The starting design is a 65-residue helical minibinder directed at a DUF4116 domain-containing protein from Acinetobacter kyonggiensis, or possibly one domain of it. All structures and binding effects here are computed, not measured, and may be mistaken.

Target: MALRKDGMAIRDILNPTSSMCLMAIENNPMSIQFIDNPSKDLCEYAVKLRPYAIQYIDVYYEDLWMKAVEQRAYVIQFLKEYSEKILKYALHCNPLSLKYIKKEFQSEVIINFALSKDATMKKYIR

Starting design: QKLSEKEKIEISFIIEILFEIIEDLEKIIYKLKKIGGPEAEKIAKELKKIVKELEEIIEELEELL

In silico complex, binder last:
């Protein structure tokens, strides 16, 4: 099927079935951006395969963000709203996450937490 | 510099790959610093240069989006 060879082709399918969506995600998790109102399970699958997909998931799932930042620190840059819990968890998993945390999210609490994990992270304070 | 939607998707995929390479290089640099010594520090410094170059490439690619 075309979706098994090119998951991004789901972009051109009106009202795709759950099976089509799954097939597209298995081929290319970035296909999630073209699926309207994807189920939480589908979002979790996309992020499990490629954490970078989190940027295209509009519904905020705290547990999914926890899993995404645990897998890859750089995805914290796609966090849309300040969450002390998510930011601290990202820094707990990898202090280098401060490099990718937006300036507007670098509150005094977050900076102090990052430096408590690794003082050399001060070079990433914005 | 107007890109088609398909080309933007391809560039985004390239950027994702570069972020993953950078993150993996940073893990290697961290491990080298834990080992310590003049040769490990020299290699870590060279890897840091590569990270900076990849970051510059990402910035250039982002400008195309």
């Amino acid at each position: 099927m075309a979706l098994r060879k090119d998951g991004m082709a789901i972009r051109d399918i009106l009202n795709p079935t759950s099976s089509m969506c799954l097939m597209a995600i298995e081929n290319n998790p970035m296909s999630i951006q073209f699926i309207d109102n994807p189920s939480k399970d589908l979002c979790e699958y996309a992020v499990k395969l490629r954490p970078y997909a989190i940027q295209y998931i509009d519904v905020y799932y705290e547990d999914l963000w926890m899993k995404a930042v645990e897998q890859r620190a750089y995805v914290i840059q796609f966090l849309k709203e300040y969450s002390e819990k998510i930011l601290k968890y990202a820094l707990h998993c990898n202090p280098l996450s401060l490099k990718y945390i937006k300036k507007e999210f670098q509150s005094e609490v977050i900076i102090n937490f990052a430096l408590s994990k690794d003082a050399t992270m001060k070079k990433y304070i914005r | 510099q107007k890109l088609s939607e398909k080309e933007k998707i391809e560039i985004s995929f390239i950027i994702e790959i570069l972020f993953e390479i950078i993150e993996d290089l940073e893990k290697i640099i961290y491990k080298l610093k834990k080992i310590g010594g003049p040769e490990a520090e020299k290699i870590a410094k060279e890897l840091k240069k590569i990270v900076k170059e990849l970051e510059e490439i990402i910035e250039e690619l982002e400008e195309l989006l």

The binder's first helix makes most of the contacts. Its Phe19 rests against target Tyr74, Gln77 and Tyr100, while its Glu16, Asp24 and Glu26 pair with target Arg50, Arg72 and Lys99, respectively. From the second helix, Glu55 also reaches Lys99. Each candidate mutates the binder of the best design so far and is compared with that design.

## Candidate 1: position 19

Phe19Glu is predicted to diminish binding. The model cannot place this binder confidently. A carboxylate is probably a poor substitute for a ring lying between target Tyr74 and Tyr100.

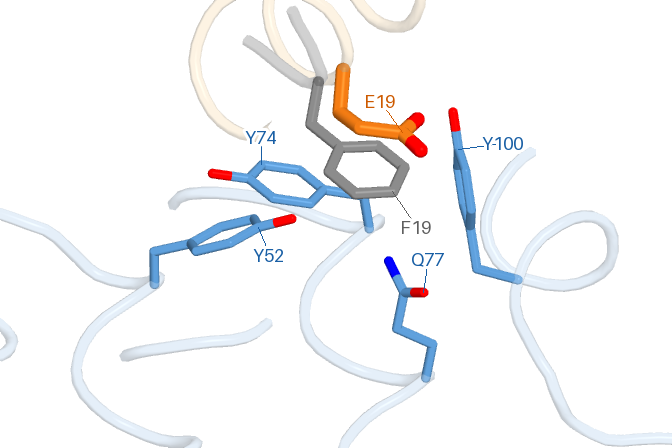
Phe19Glu near target Tyr74, Gln77 and Tyr100, with the old side chain gray, the new one orange and target residues blue. These views use one predicted model apiece and draw its polar contacts as dashes; the text counts only contacts that most of the models share.

## Candidate 2: positions 13 and 26

Phe13Gln with Glu26Met is predicted to be tolerated, but is not kept. Gln13 gives up packing on target Arg50, and Met26 retains target Leu96 but loses the Lys99 salt bridge. New bridges from binder Glu20 and Glu23 to target Arg72 may compensate.

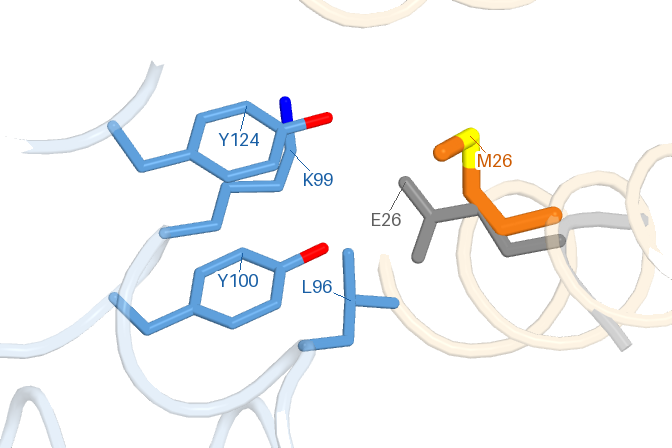
Glu26Met beside target Leu96, Lys99 and Tyr100.

## Candidate 3: position 12

For Ser12Val, the predicted effect is neutral. A backbone hydrogen bond to target Tyr52 disappears and valine only grazes Tyr56, suggesting that the bond contributes little. The starting design stays.

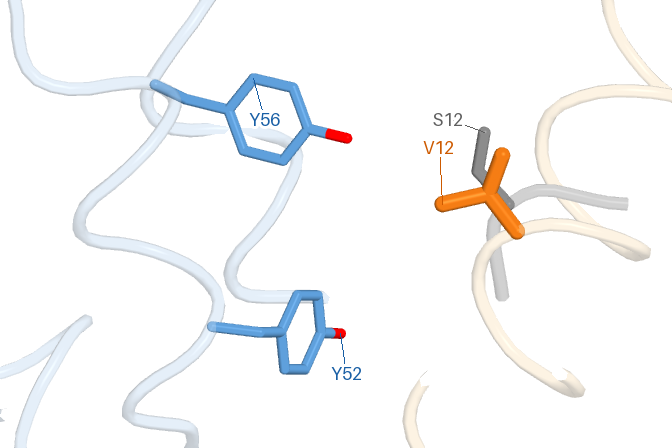
Ser12Val near target Tyr52 and Tyr56.

## Candidate 4: positions 23 and 24

Glu23Tyr with Asp24Gln is predicted to be tolerated, without gain. Tyr23 still packs against target Arg72 but drops the hydrogen bonds to the Ala73 and Tyr74 backbone, and Gln24 loses its salt bridge. Binder Glu20 now pairs with Arg72 and binder Lys27 no longer crowds it, perhaps balancing the losses.

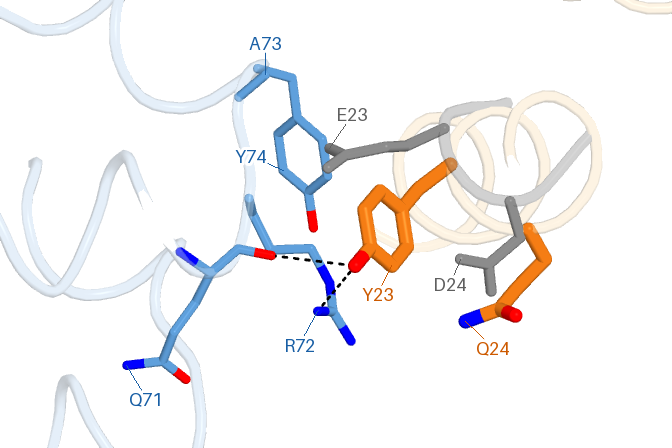
Glu23Tyr and Asp24Gln beside target Arg72, Ala73 and Tyr74.

## Candidate 5: positions 15, 19 and 23

Ile15Val, Phe19Met and Glu23Met together are predicted to be damaging. No reliable bound arrangement emerges. Binder Ile15 only brushes target Tyr52, so losing the ring at 19 and the hydrogen bonds at 23 seems the likelier cause.

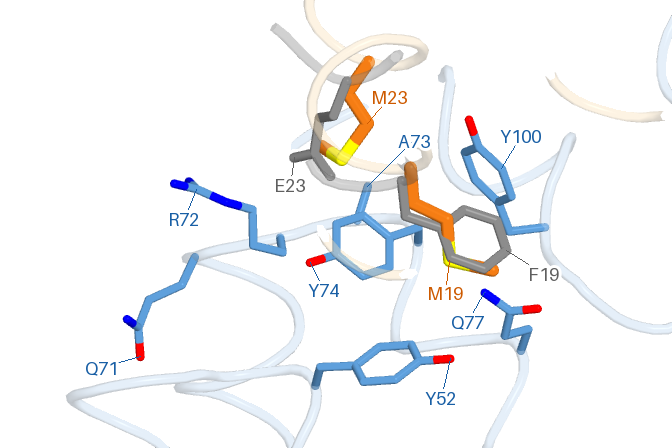
Phe19Met and Glu23Met near target Arg72, Tyr74, Gln77 and Tyr100.

## Candidate 6: positions 16 and 20

With Glu16Leu and Glu20Ile, the design is expected to be a weaker binder. Its placement becomes uncertain. Neither hydrocarbon side chain can replace the salt bridge to target Arg50 or the hydrogen bond to Tyr74, which may leave those polar groups unsatisfied.

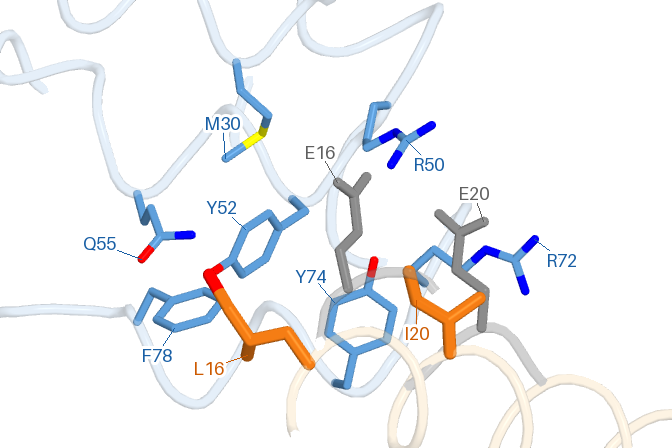
Glu16Leu and Glu20Ile near target Arg50, Tyr52, Arg72 and Tyr74.

## Candidate 7: position 26

Glu26Asp is predicted to boost binding greatly. One methylene shorter, aspartate leaves target Leu96, keeps the Lys99 salt bridge and adds packing on Lys99 and a hydrogen bond to Tyr100. Binder Phe19 gains target Tyr52 and Phe78, and binder Glu23 pairs with Arg72, although Glu20 loses its hydrogen bond to target Tyr74. The shorter acid seems to seat the helix better. This becomes the best design so far.

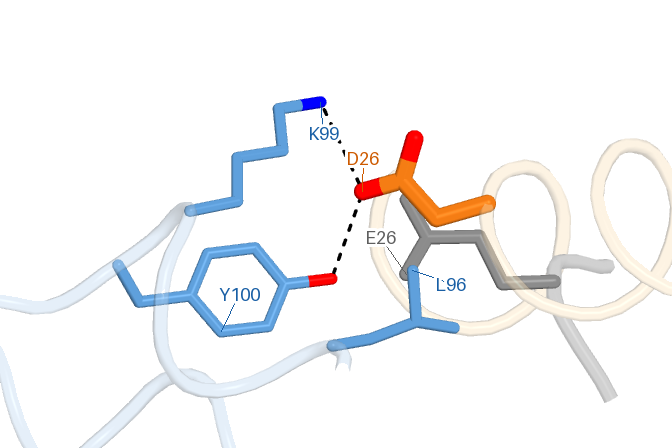
Glu26Asp beside target Leu96, Lys99 and Tyr100.

## Candidate 8: positions 16, 20 and 26

Glu16Lys, Glu20Asp and Asp26Glu are predicted to destabilize the complex severely. Lys16 puts a positive charge beside target Arg50, likely turning attraction into repulsion, and Glu26 undoes the previous gain. Binder Tyr30 also loses its hydrogen bond to target Asp118. Asp20's new bonds to target Arg72 and Tyr74 do not rescue the combination.

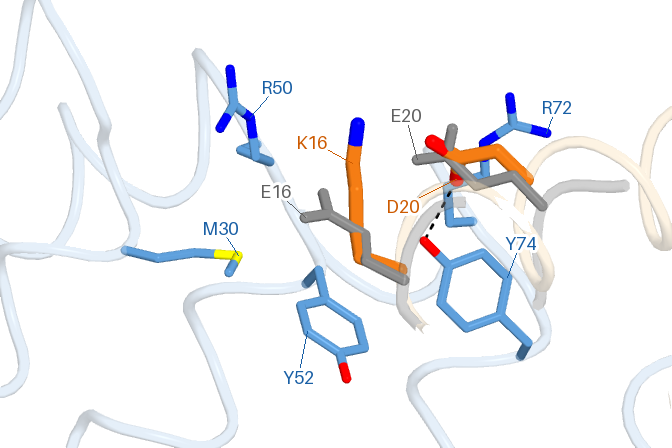
Glu16Lys and Glu20Asp near target Arg50, Tyr52, Arg72 and Tyr74.

## Candidate 9: positions 19 and 20

For Phe19Met with Glu20Ala, the predicted effect is negative. Methionine keeps most of the ring's neighbours but loses target Tyr52, and alanine hardly reaches Arg72 or Tyr74. Thinner packing is a plausible cause, though either mutation could be responsible.

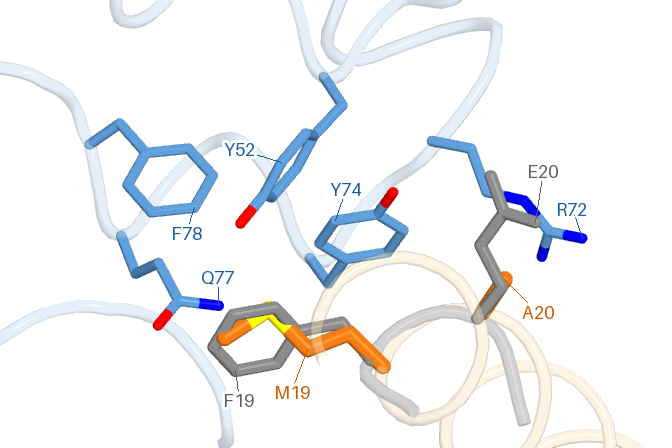
Phe19Met and Glu20Ala near target Tyr52, Arg72, Tyr74 and Phe78.

## Candidate 10: positions 20 and 30

Glu20Trp with Tyr30Asn is predicted to be highly damaging. The binder finds no convincing position. Tryptophan may be too bulky beside target Arg72 and Tyr74, while asparagine may be too short to reproduce Tyr30's packing on target Met121 and hydrogen bond to Asp118.

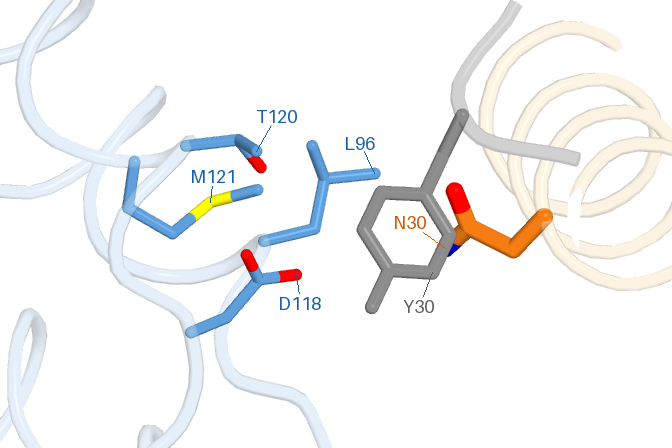
Tyr30Asn near target Asp118, Thr120 and Met121.

## Candidate 11: positions 12 and 20

Ser12Thr with Glu20Asp is predicted to diminish binding. Locally both look reasonable: Thr12 packs against target Tyr52, and Asp20 bonds to Arg72 and Tyr74. The cost may lie further along the helix, where binder Phe19 trades target Phe78 for Tyr100, and binder Glu23 and Asp26 lose packing on Tyr100 and Lys99, respectively.

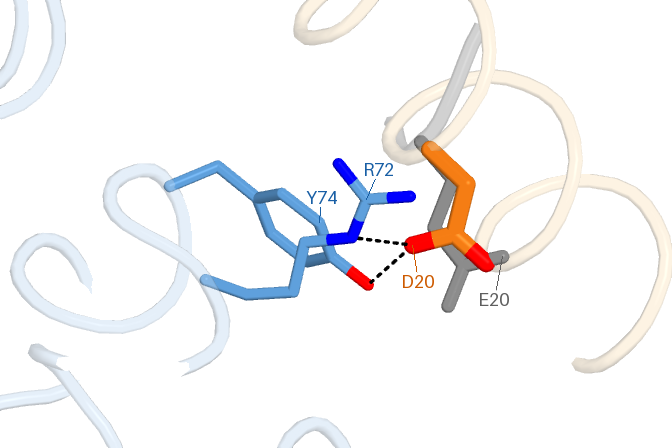
Glu20Asp beside target Arg72 and Tyr74.

## Candidate 12: positions 13, 16 and 55

Phe13Trp, Glu16Thr and Glu55His give what is expected to be a much weaker binder. Trp13 adds contact with target Met30 and His55 hydrogen-bonds to Tyr100, but the salt bridges from positions 16 and 55 vanish. Binder Glu20 shifts toward target Arg50, and binder Phe19 loses Tyr74 and Phe78, suggesting a disturbed fit at the centre.

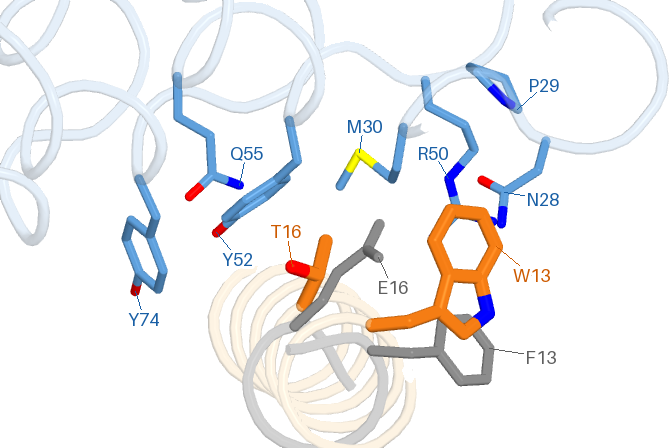
Phe13Trp and Glu16Thr near target Met30, Arg50 and Tyr52.

## Candidate 13: positions 13, 16 and 55

Phe13Tyr, Glu16Gln and Glu55Ala are predicted to destabilize the complex. Tyr13 packs against target Arg50 as phenylalanine does. Gln16 and Ala55 give up salt bridges to target Arg50 and Lys99 with nothing in return, which may explain the decline.

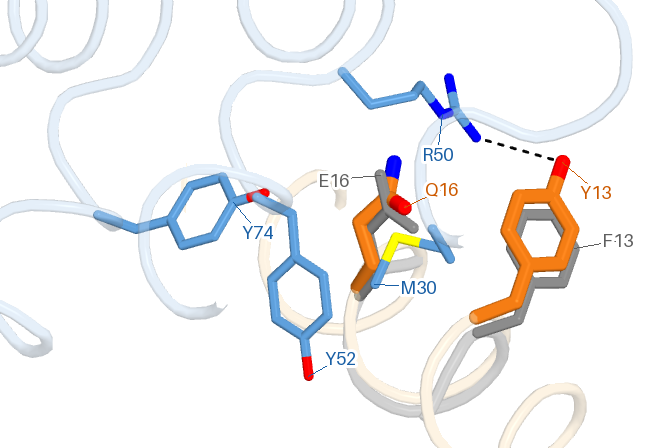
Phe13Tyr and Glu16Gln near target Met30, Arg50 and Tyr52.

## Candidate 14: position 34

Lys34Arg is predicted to leave binding essentially unchanged. The charge is conserved, and neither side chain makes lasting contact with the target. The Glu26Asp design remains the best so far.

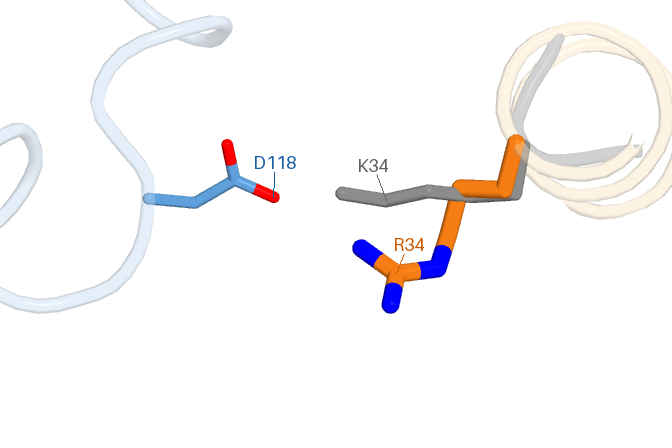
Lys34Arg with target Asp118.

## Candidate 15: positions 13, 19 and 20

Phe13Tyr, Phe19Trp and Glu20Asp are predicted to be advantageous. Tyr13 stays on target Arg50. Trp19 keeps Tyr74 and Gln77 and exchanges Tyr52 and Phe78 for Tyr100, while Asp20 adds a salt bridge to Arg72 and a hydrogen bond to Tyr74. Tyr13 and Asp20 both appear in earlier losing combinations, so the larger ring may matter, but nothing isolates it. All three carry forward.

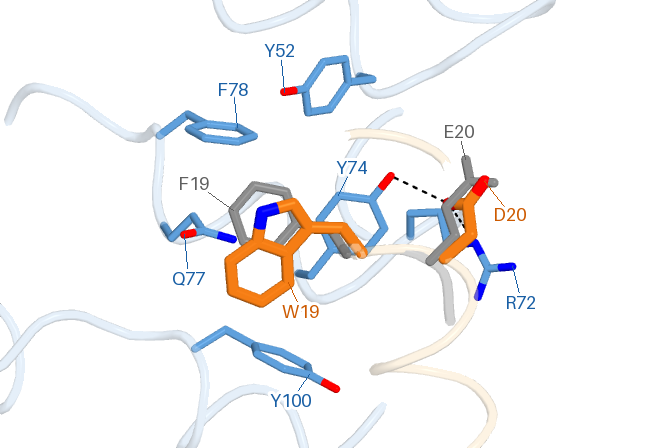
Phe19Trp and Glu20Asp among target Tyr52, Arg72, Tyr74, Gln77 and Tyr100.

## Candidate 16: position 27

Lys27Met is predicted to diminish binding sharply. It removes a positive charge near target Arg72, which would seem helpful, yet methionine only skims Asn94 and Leu96. Binder Trp19 and Asp20 both lose target Tyr74, while new contacts form toward the binder's N-terminus. The helix may have shifted, but the contacts do not fully explain so large an effect.

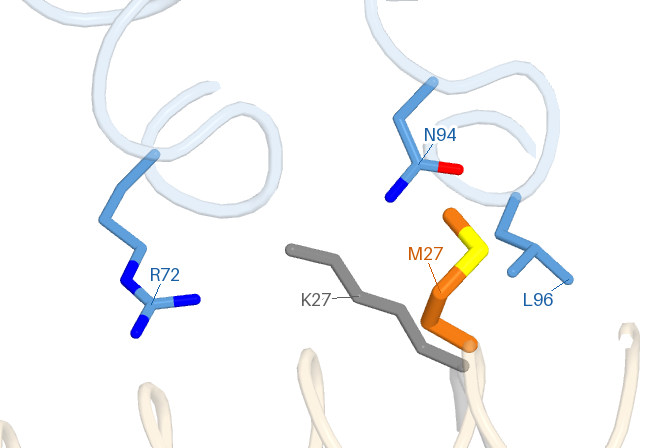
Lys27Met near target Arg72, Asn94 and Leu96.

## Candidate 17: position 23

For Glu23Thr, the predicted effect is strongly negative. No dependable pose remains. Glutamate pairs with target Arg72 and hydrogen-bonds to the Ala73 and Tyr74 backbone, and threonine is probably too short to do either. Since tyrosine is tolerated here in candidate 4, reach may matter as well as charge.

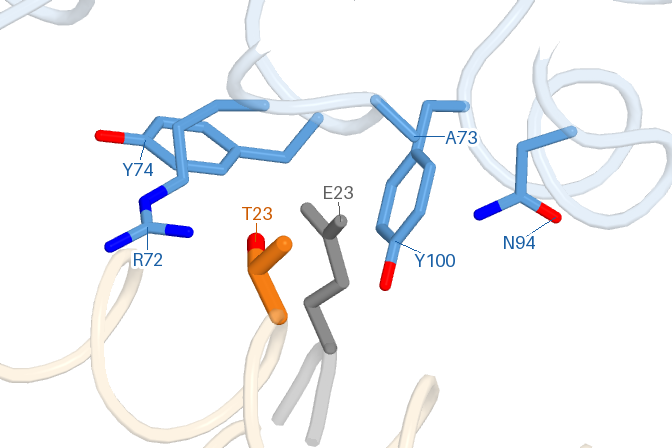
Glu23Thr near target Arg72, Ala73, Tyr74 and Tyr100.

## Candidate 18: positions 12 and 16

Ser12Thr with Glu16Ser is predicted to stabilize the complex. Thr12 hydrogen-bonds to target Gln33 and packs on Tyr56. Ser16 replaces the Arg50 salt bridge with side-chain and backbone hydrogen bonds, while still touching Tyr52. Binder Glu5, Lys8 and Ile9 gain packing around target Phe34 and Asn28, although Trp19 and Asp20 lose Tyr74. The small serine may let this end of the helix settle closer, but the two mutations share the credit. Both are kept.

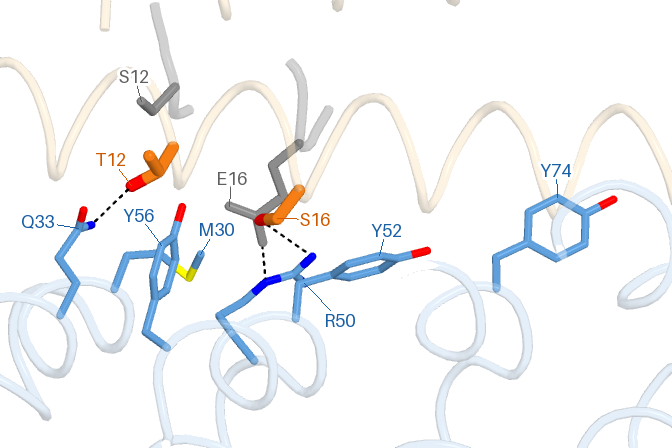
Ser12Thr and Glu16Ser near target Gln33, Arg50, Tyr52 and Tyr56.

## What this target wants

The best design overall is candidate 18, carrying Ser12Thr, Phe13Tyr, Glu16Ser, Phe19Trp, Glu20Asp and Glu26Asp. It has a confidently modelled interface and is expected to be a much stronger binder than the start.

Final design: QKLSEKEKIEITYIISILWDIIEDLDKIIYKLKKIGGPEAEKIAKELKKIVKELEEIIEELEELL

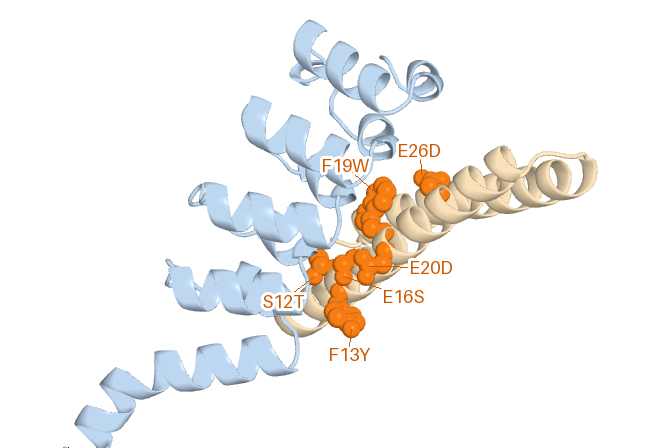
The final complex, with the target pale blue, the binder pale orange and side chains that differ from the start as orange spheres.

The predictions favor a helix with a large aromatic at binder position 19, among the target's tyrosines, and acids facing its basic residues. Aspartate at 26, paired with target Lys99, is the clearest single gain. Glutamate at 23 holds target Arg72 and the neighbouring backbone, supported by aspartates at 20 and 24. Aspartate at 20 helps only as part of one combination, as does threonine at 12.

Toward the ends of the interface, the models favor binder Ile9 against target Phe34, Tyr13 on target Arg50 and Tyr30 on target Asp118 and Met121. Position 16 appears to need a side chain that bonds to Arg50, whether glutamate or serine.

The predictions argue against glutamate at 19, threonine at 23 and methionine in place of Lys27, despite that lysine's like-charged neighbour. From combined mutations, they also discourage a positive charge at 16, methionine at 19, hydrophobic residues at 20 and removing the acid at 55.